A surface crowded with both positive and negative charges poses a hard chemical problem: a binder has to repay the cost of stripping water from them, with only scattered nonpolar side chains to grip. The site considered here, spread over helices and strands of a universal stress protein from Actinomycetes, was such a surface. All structures and binding effects described here, however plausible, were computed rather than measured.

Target sequence: MSNIIITGVDNSETAYQAAMKAGHLAVALGCELHVLSAFSIRTSETVRSLHNQGDVEHRSREFERLVDRYARAADLTASAVAGGLRDKFPGLKVISKAIEGNPGSALVREAKVLSAELIVVGNKRLQGAGRILGSVARTVATEADCDLYIVHTHPR

Starting binder, a 124-residue nanobody: QVQLQESGGGLVQAGGSLRLSCTTSGFDISSVDMSWFRQAPGEEREFVGEIYNDEDYTRYADSVKGRFTISRDNAKNTFYLQMNSLKTEDTAVYYCARSRYSSSPENPEYYDPWGQGTQVTVSS

Predicted complex (target, then binder):
């Protein structure tokens, strides 16, 4: 059985720094690394509920194009980070994927699906308040069954 | 225009092997994730496994790990499910479906299109 680390990415520097740390951890632990980018389709149920109305087929096609655009953007984000990780860590097995949902919940769901042993997330330091966790790290800490590694990121 | 068609189902003795094919048309199979599902009579559709477009990564439901293998042949526009060490519990209609962006089988709206299904019956 291969051990799996997952990390969530967006276009932020925080996510990039967290992904680079995840790469170092995966090499050190002999794990494969899954790089996941979440996108939301909150309007999908609204479009489905309108399905039995007149021009529902036109609205369904427009909804599908919107979903495809969000999914492609998320896929490109994950692929770009995975490409950088493969370049930096040539022996590391890196897999990228777009996933649907809110980032924290989507990471927890994917960790269960993959039986991942570790979720790596970034957390940006808040000025003055100190160590308040962002929503993704808080959701993962609360809901995940596996270990969580928080990468505290900041420019120095 | 976008179509999936399963084939290769049939009757097989427990412990035997069977290979299912999912032939595709109307899209580039090298750019998609592909999933296999199965459904026994009166039961909900159950996830079997998935192959990603990225690195041909595969994953499987616990009930089939080590026995089933998913692969693709881009030249033939075909995905395969190789089923070994079959058990009577594997009896079901097997479906292929194009998965786009979700690894969660509880959200069926992320699978489109679906194949028509092929029956696999495992006798004791």
């Amino acid at each position: 059985m291969s051990n799996i680390i997952i990390t969530g990415v967006d276009n932020s520097e925080t996510a990039y720094q967290a992904a680079m740390k995840a790469g170092h951890l995966a090499v050190a632990l002999g794990c494969e690394l899954h790089v996941l980018s979440a996108f939301s389709i909150r309007t999908s149920e609204t479009v489905r509920s309108l399905h039995n109305q007149g021009d529902v087929e036109h609205r369904s096609r427009e909804f599908e194009r919107l979903v495809d655009r969000y999914a492609r953007a998320a896929d490109l984000t994950a692929s770009a980070v995975a490409g950088g990780l493969r370049d930096k860590f040539p022996g590391l097995k890196v897999i990228s994927k777009a996933i649907e949902g809110n980032p924290g919940s989507a990471l927890v769901r994917e960790a269960k699906v993959l039986s991942a042993e570790l979720i790596v997330v970034g957390n940006k330091r808040l000025q003055g308040a100190g160590r308040i966790l962002g929503s993704v790290a808080r959701t993962v800490a609360t809901e995940a069954d596996c270990d969580l590694y928080i990468v505290h990121t900041h420019p120095r | 225009q976008v179509q999936l068609q399963e084939s290769g189902g049939g009757l097989v003795q427990a412990g035997g092997s069977l290979r299912l094919s999912c032939t595709t048309s109307g899209f580039d199979i090298s750019s998609v994730d592909m999933s296999w599902f199965r459904q026994a009579p009166g039961e909900e559709r159950e996830f079997v496994g998935e192959i990603y477009n990225d690195e041909d990564y595969t994953r499987y439901a616990d009930s089939v790990k080590g026995r089933f293998t998913i692969s693709r042949d881009n030249a033939k526009n075909t995905f395969y499910l190789q089923m070994n060490s079959l058990k009577t519990e594997d009896t079901a209609v097997y479906y292929c479906a194009r998965s786009r962006y979700s690894s969660s089988p509880e959200n069926p709206e992320y699978y489109d299109p679906w194949g028509q299904g092929t029956q696999v019956t495992v006798s004791s």

Residues were numbered sequentially along each chain, not by an antibody scheme. At the start, the binder's D33 and E50 formed salt bridges with target K97. In its CDR2 loop, D54 and E55 paired with target R86, while Y52 and Y57 lay against target I95. In CDR3, R100 paired with target D68, and Y101 rested on target F39, V67 and A71. Each design was made from, and compared with, the best one so far, called the baseline.

Introduced into the starting nanobody, Y52D and S103M produced a large loss in predicted binding. The design could not be placed reliably on the target, so only the old contacts offered clues. Aspartate removed a ring that had covered target I95 and K97, a plausible cost, although the longer methionine may also have fitted poorly.

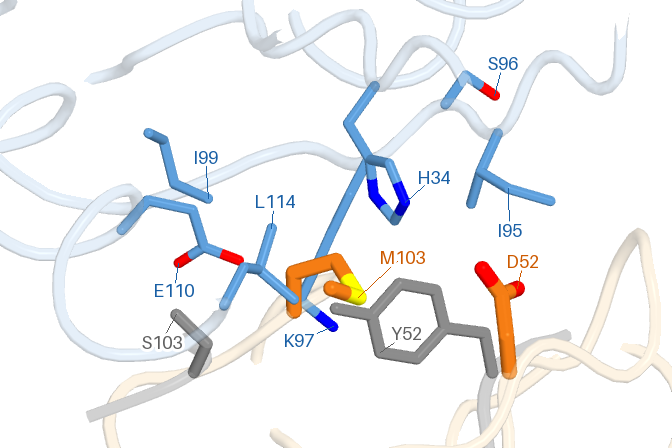
Binder changes S103M and Y52D are laid onto the earlier pose near target I95, K97 and E110, with old side chains gray, new ones orange and target residues blue. Here and below, any dashes link polar atoms that lie close in one sampled model; the description keeps to bonds found in a majority of the models.

In terms of predicted binding, E55G, S103T and E109S together were a long step backward from the baseline. No dependable model of the complex emerged. The changes removed two salt bridges, from binder E55 to target R86 and from binder E109 to target R48, and glycine may also have loosened CDR2.

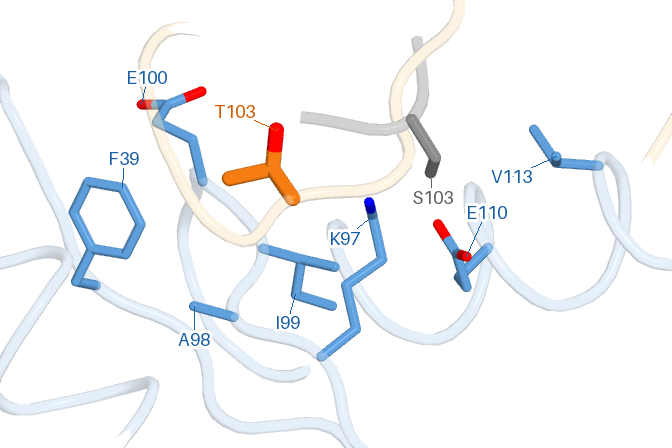
Binder change S103T is laid onto the earlier pose near target F39, K97 and A98.

The design with S103I, P105N and E109R showed a gain in predicted affinity and became the baseline. Where serine had only grazed the surface, I103 settled against target F39 and A98, a nonpolar patch suited to a branched hydrocarbon. Binder N105 gained a hydrogen bond to target E100, and R109, with its charge reversed, paired with target E64 instead of R48. The whole binder shifted, bringing its Y101 against target D68 and R72 and giving up, among other contacts, the bridge from its E55 to target R86. No single change could be given the credit.

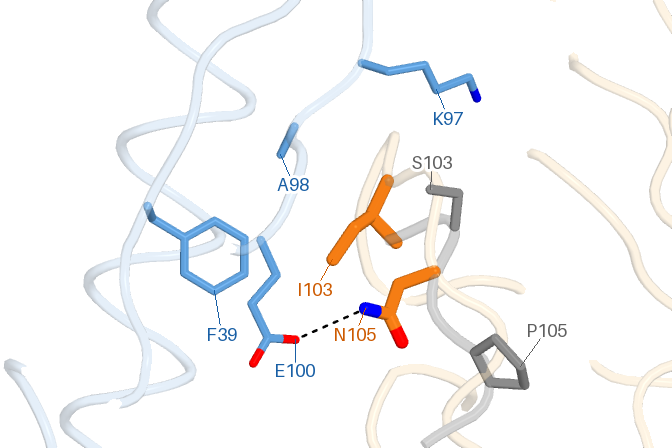
Binder changes S103I and P105N appear near target F39, A98 and E100, with the old binder laid onto the new pose.

With S102D and S104G, the complex was predicted to be far looser than the baseline's, and its geometry was uncertain. Both serines had made backbone hydrogen bonds with target A98, much as neighboring strands do, and S104 had also bonded to target E110. Glycine may have made this stretch too flexible, while aspartate risked repulsion from target D75.

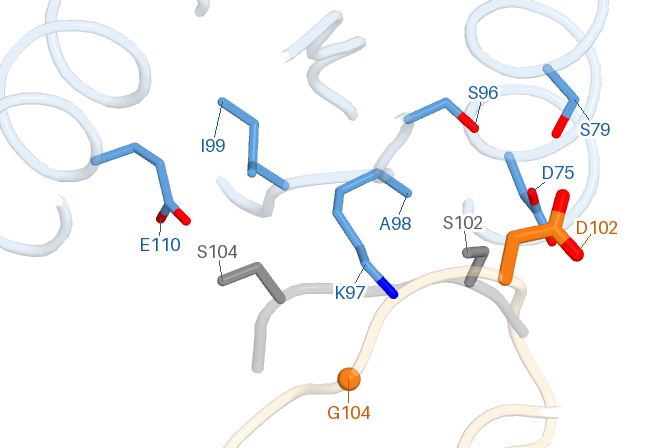
Binder changes S102D and S104G are laid onto the earlier pose near target D75, A98 and E110.

Introducing D54N and R100P caused a large drop in predicted binding. Binder N54 traded a salt bridge with target R86 for hydrogen bonds to target D75 and S96, and proline abolished the bridge to target D68. In the shifted complex, binder E55 picked up target R86, but binder Y101 also let go of D68. Abandoning that acid was a plausible source of the loss.

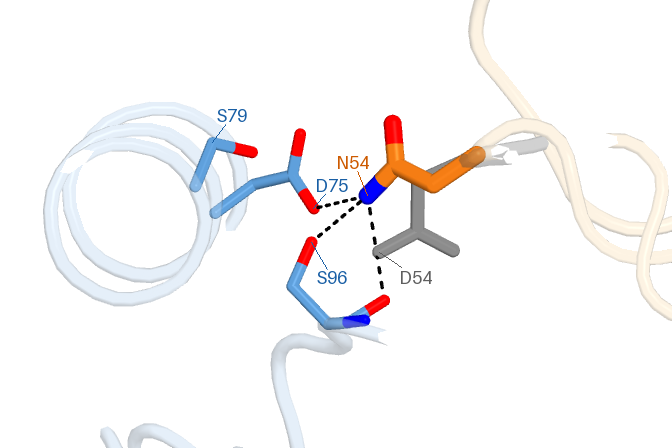
Binder change D54N appears near target D75, S79 and S96, with the old binder laid onto the new pose.

For computed binding, E55G, I103T and R109S were a major setback, leaving no trustworthy placement. Glycine removed a side chain that had leaned on target K93 and I95, threonine put a hydroxyl where isoleucine had met target F39, and serine could not keep the salt bridge to target E64. Any of these could have mattered.

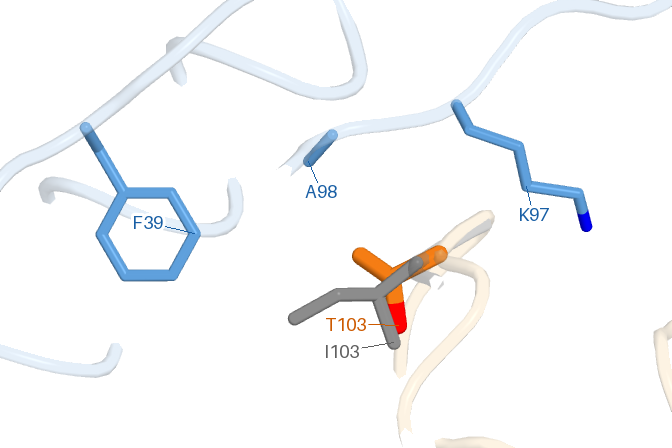
Binder change I103T is laid onto the earlier pose beside target F39, K97 and A98.

Pairing Y52R with Y101N led to a steep fall in predicted affinity. Binder Y52 had covered target I95 and K97, and Y101 had stretched along the target helix from D68 to D75. The new contacts could not be established, but asparagine offered that helix much less surface, and arginine may have brought positive charge too near target K97.

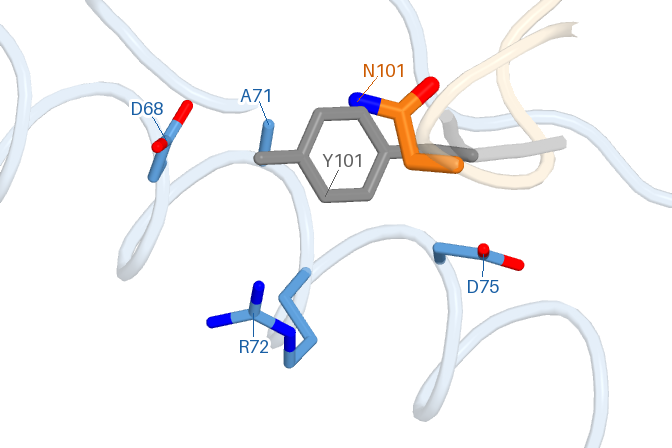
Binder change Y101N is laid onto the earlier pose against target D68, A71, R72 and D75.

The binder bearing Y52Q and S102K was predicted to form a tighter complex, and both changes were carried forward. The contacts did not explain the gain. Binder Q52 merely brushed the strand that tyrosine had covered, while K102 kept the backbone hydrogen bonds to target D75 and A98 but lost serine's bonds to target S96 and K97. The salt bridge from binder D33 to target K97 also disappeared.

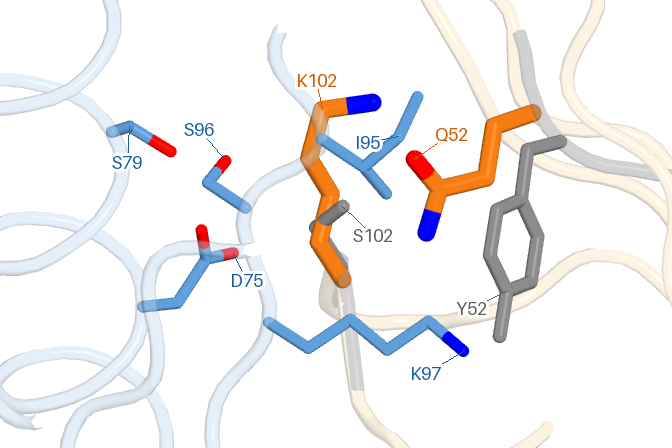
Binder changes S102K and Y52Q are shown with target D75, I95, S96 and K97.

Made in this new baseline, Q52Y and Y110F produced a large loss in modelled binding. The restored Y52 again covered target I95 and K97, and hydrogen-bonded to the latter. Binder F110 stayed against target F39 and V67 but lacked the hydroxyl that had bonded to target E100. That bond may have been valuable, though tyrosine at 52 might also have suited the altered binder less well.

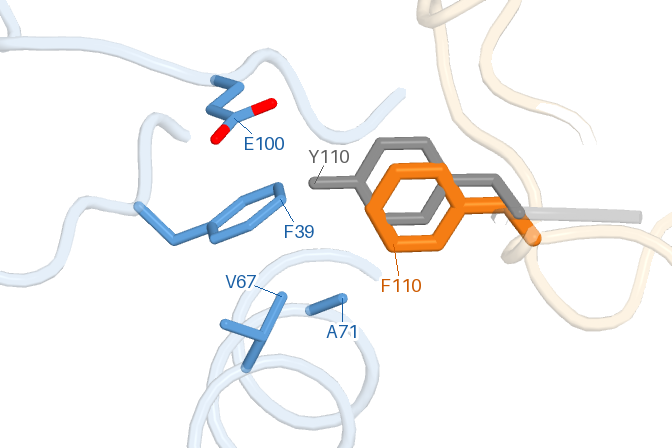
Binder change Y110F is shown with target F39, V67, A71 and E100.

In predicted binding, Y101I, R109S and Y110W were a step backward. Binder I101 stayed on the helix but lost target D68, and S109 gave up the bridge to target E64. The bulkier W110 lay on target V67, D68 and A71, leaving F39 and E100. Nonpolar contact apparently did not make up for the polar partnerships it replaced.

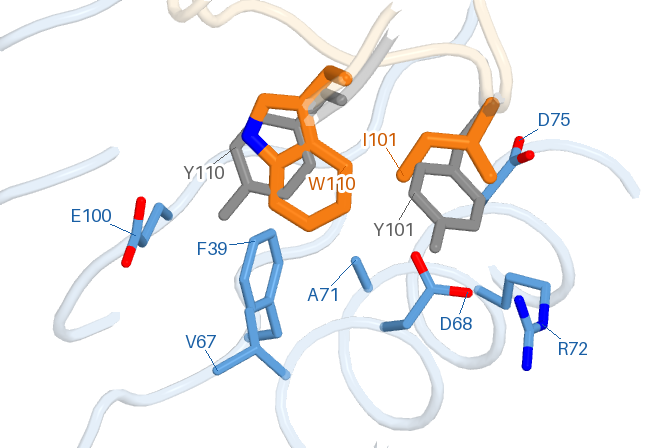
Binder changes Y101I and Y110W are shown with target F39, V67, D68, A71 and E100.

The combination of E55G, I103T and Y110F gave much lower predicted affinity and no reliable bound arrangement. In the baseline, binder E55 had paired with target R86, rested on K93 and I95, and bonded to the backbone of V94. Removing that side chain probably compounded the loss of hydrocarbon at binder position 103 and of the hydroxyl at 110.

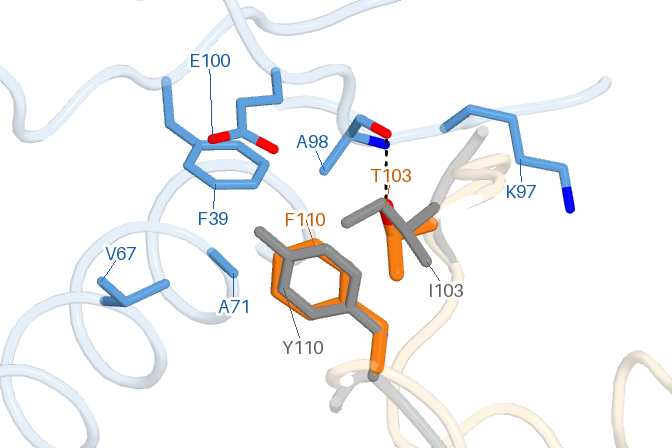
Binder changes Y110F and I103T are shown with target F39, V67, A98 and E100.

The complex carrying D54E and Y57H was expected to be far looser than the baseline's. Binder E54 kept the bridge to target R86, while the smaller, more polar H57 held target H34 but lost I95. Binder D33 even regained target K97. Poorer coverage of I95 or strain from the longer acid may have contributed, but the contacts hardly accounted for so large a loss.

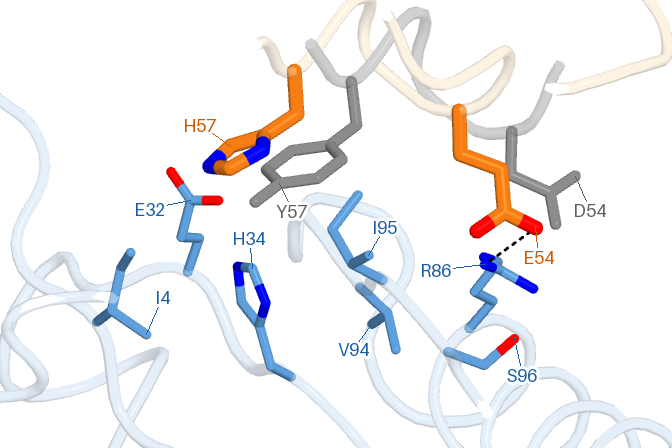
Binder changes Y57H and D54E are shown with target H34, R86 and I95.

Introduced into the baseline, Y57F and S104A reduced predicted binding. Each removed a hydroxyl. Binder F57 kept target H34 and I95 and added L114, whereas A104 preserved the backbone pairing with target A98 but lost the hydrogen bond to target E110. The extra nonpolar contact was seemingly too little compensation.

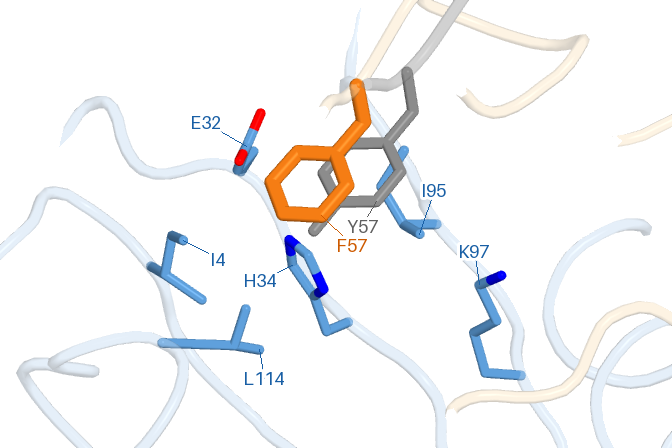
Binder change Y57F is shown with target E32, H34, I95 and L114.

Judged by computed binding, Y57F with Y110F also fell behind the baseline. Binder F57 again reached target L114, and F110 again lacked the bond to target E100. Nearby, binder D54 took over from E55 against target I95. The result fitted a useful role for either tyrosine hydroxyl without separating the two.

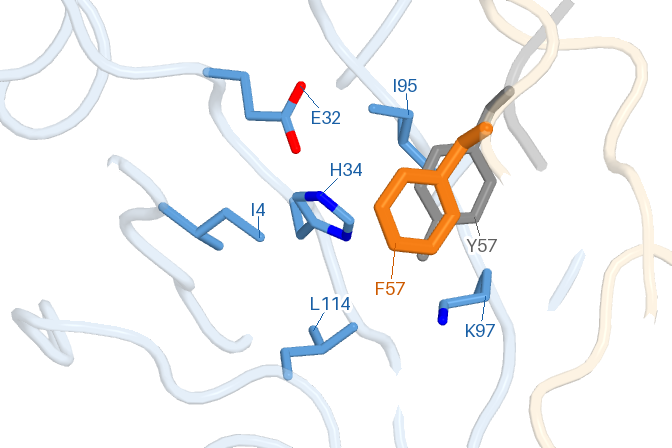
Binder change Y57F is shown among target H34, I95, K97 and L114.

The design with E50Y, E55L and K102S suffered a large loss of predicted affinity and could not be positioned with confidence. Leucine could not reproduce the salt bridge from binder E55 to target R86. Tyrosine added bulk where binder E50 had held no lasting contact, and K102S undid part of an earlier favorable pair, so the cause remained unresolved.

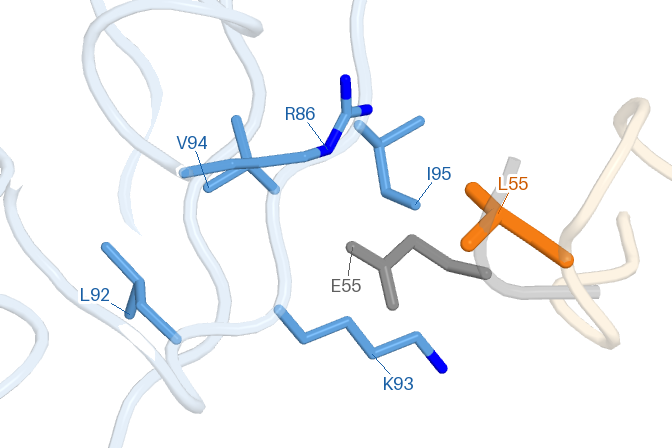
Binder change E55L is laid onto the earlier pose near target R86, K93, V94 and I95.

With S104A and E106Y, the modelled complex was tighter, and this design became the baseline. Binder A104 lost the hydrogen bond to target E110 but now touched target I99. Binder Y106 hydrogen-bonded to target K97, where glutamate had found no steady partner. Binder R59 also paired with target E110 and met L114, and binder N105 bonded to the backbone of target E100. Since S104A had also appeared in a losing design, the gain probably depended on Y106 or on the combination.

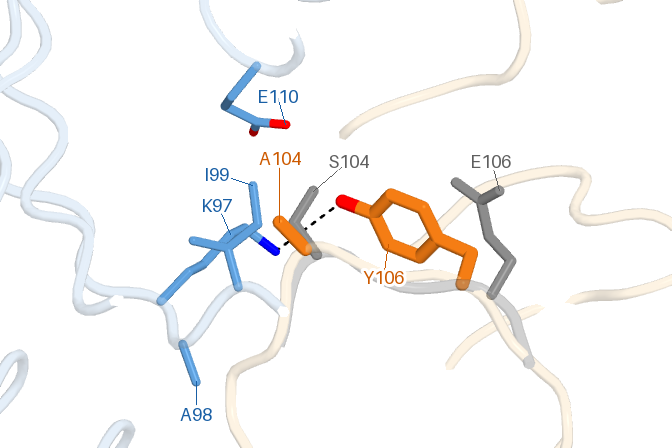
Binder changes S104A and E106Y are shown with target K97, A98, I99 and E110.

Added to that baseline, E55N, D56G and Y57F produced a loss in predicted binding. Neutral N55 kept target K93 but lost R86 and I95, and binder F57 left target H34 and I95, only skimming L114. Binder position 56 had no stable contact before or after, although glycine there may have made the loop more mobile.

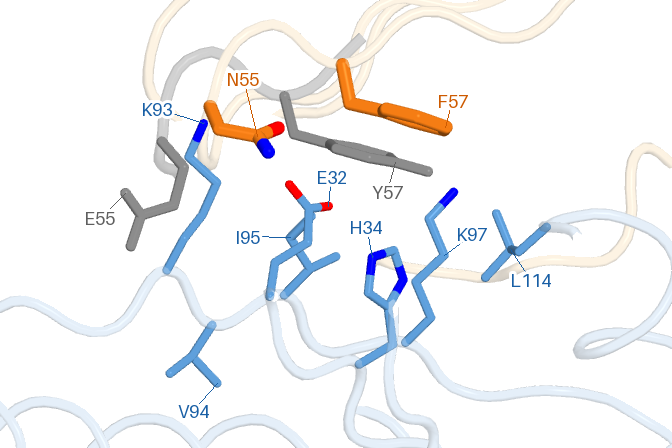
Binder changes E55N and Y57F are shown with target H34, K93, I95 and L114.

The best design overall therefore carried Y52Q, S102K, S103I, S104A, P105N, E106Y and E109R. Its predicted binding was far better than that of the starting nanobody, and its interface was modelled with confidence.

Final sequence: QVQLQESGGGLVQAGGSLRLSCTTSGFDISSVDMSWFRQAPGEEREFVGEIQNDEDYTRYADSVKGRFTISRDNAKNTFYLQMNSLKTEDTAVYYCARSRYKIANYNPRYYDPWGQGTQVTVSS

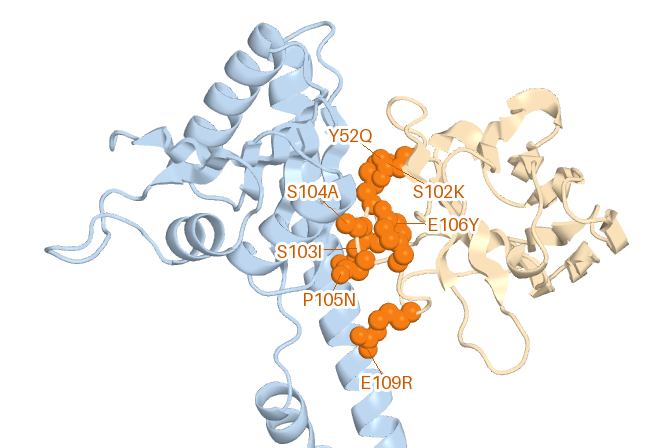
The whole final complex is shown with the target pale blue, the binder pale orange and side chains that differ from the start as orange spheres.

The predictions favored a binder whose CDR3 paired its backbone, at positions 102 and 104, with target A98, and placed a branched nonpolar side chain, I103, against target F39. Around that core they favored an aromatic Y101 along the target helix, with positive R100 and R109 facing target D68 and E64. Hydrogen-bonding side chains completed the loop, with N105 and Y110 meeting target E100, and Y106 meeting target K97. Position 102 accommodated lysine, and position 104 a small serine or alanine.

In CDR2, the predictions favored the acids D54 and E55 beside target R86 and a tyrosine at 57 over target H34 and I95. Binder E50 and R59 supplied opposite charges for target K97 and E110, while position 52 did not need a ring.

They disfavored designs that removed the acid at binder position 55, replaced the tyrosines at 57, 101 or 110, or put threonine at 103, aspartate at 52 or 102, proline at 100 or glycine at 104. Because every change came with others, these preferences were inferences from combinations. Taken together, they suggested covering the target's small nonpolar patches while keeping a partner for the charged groups around them.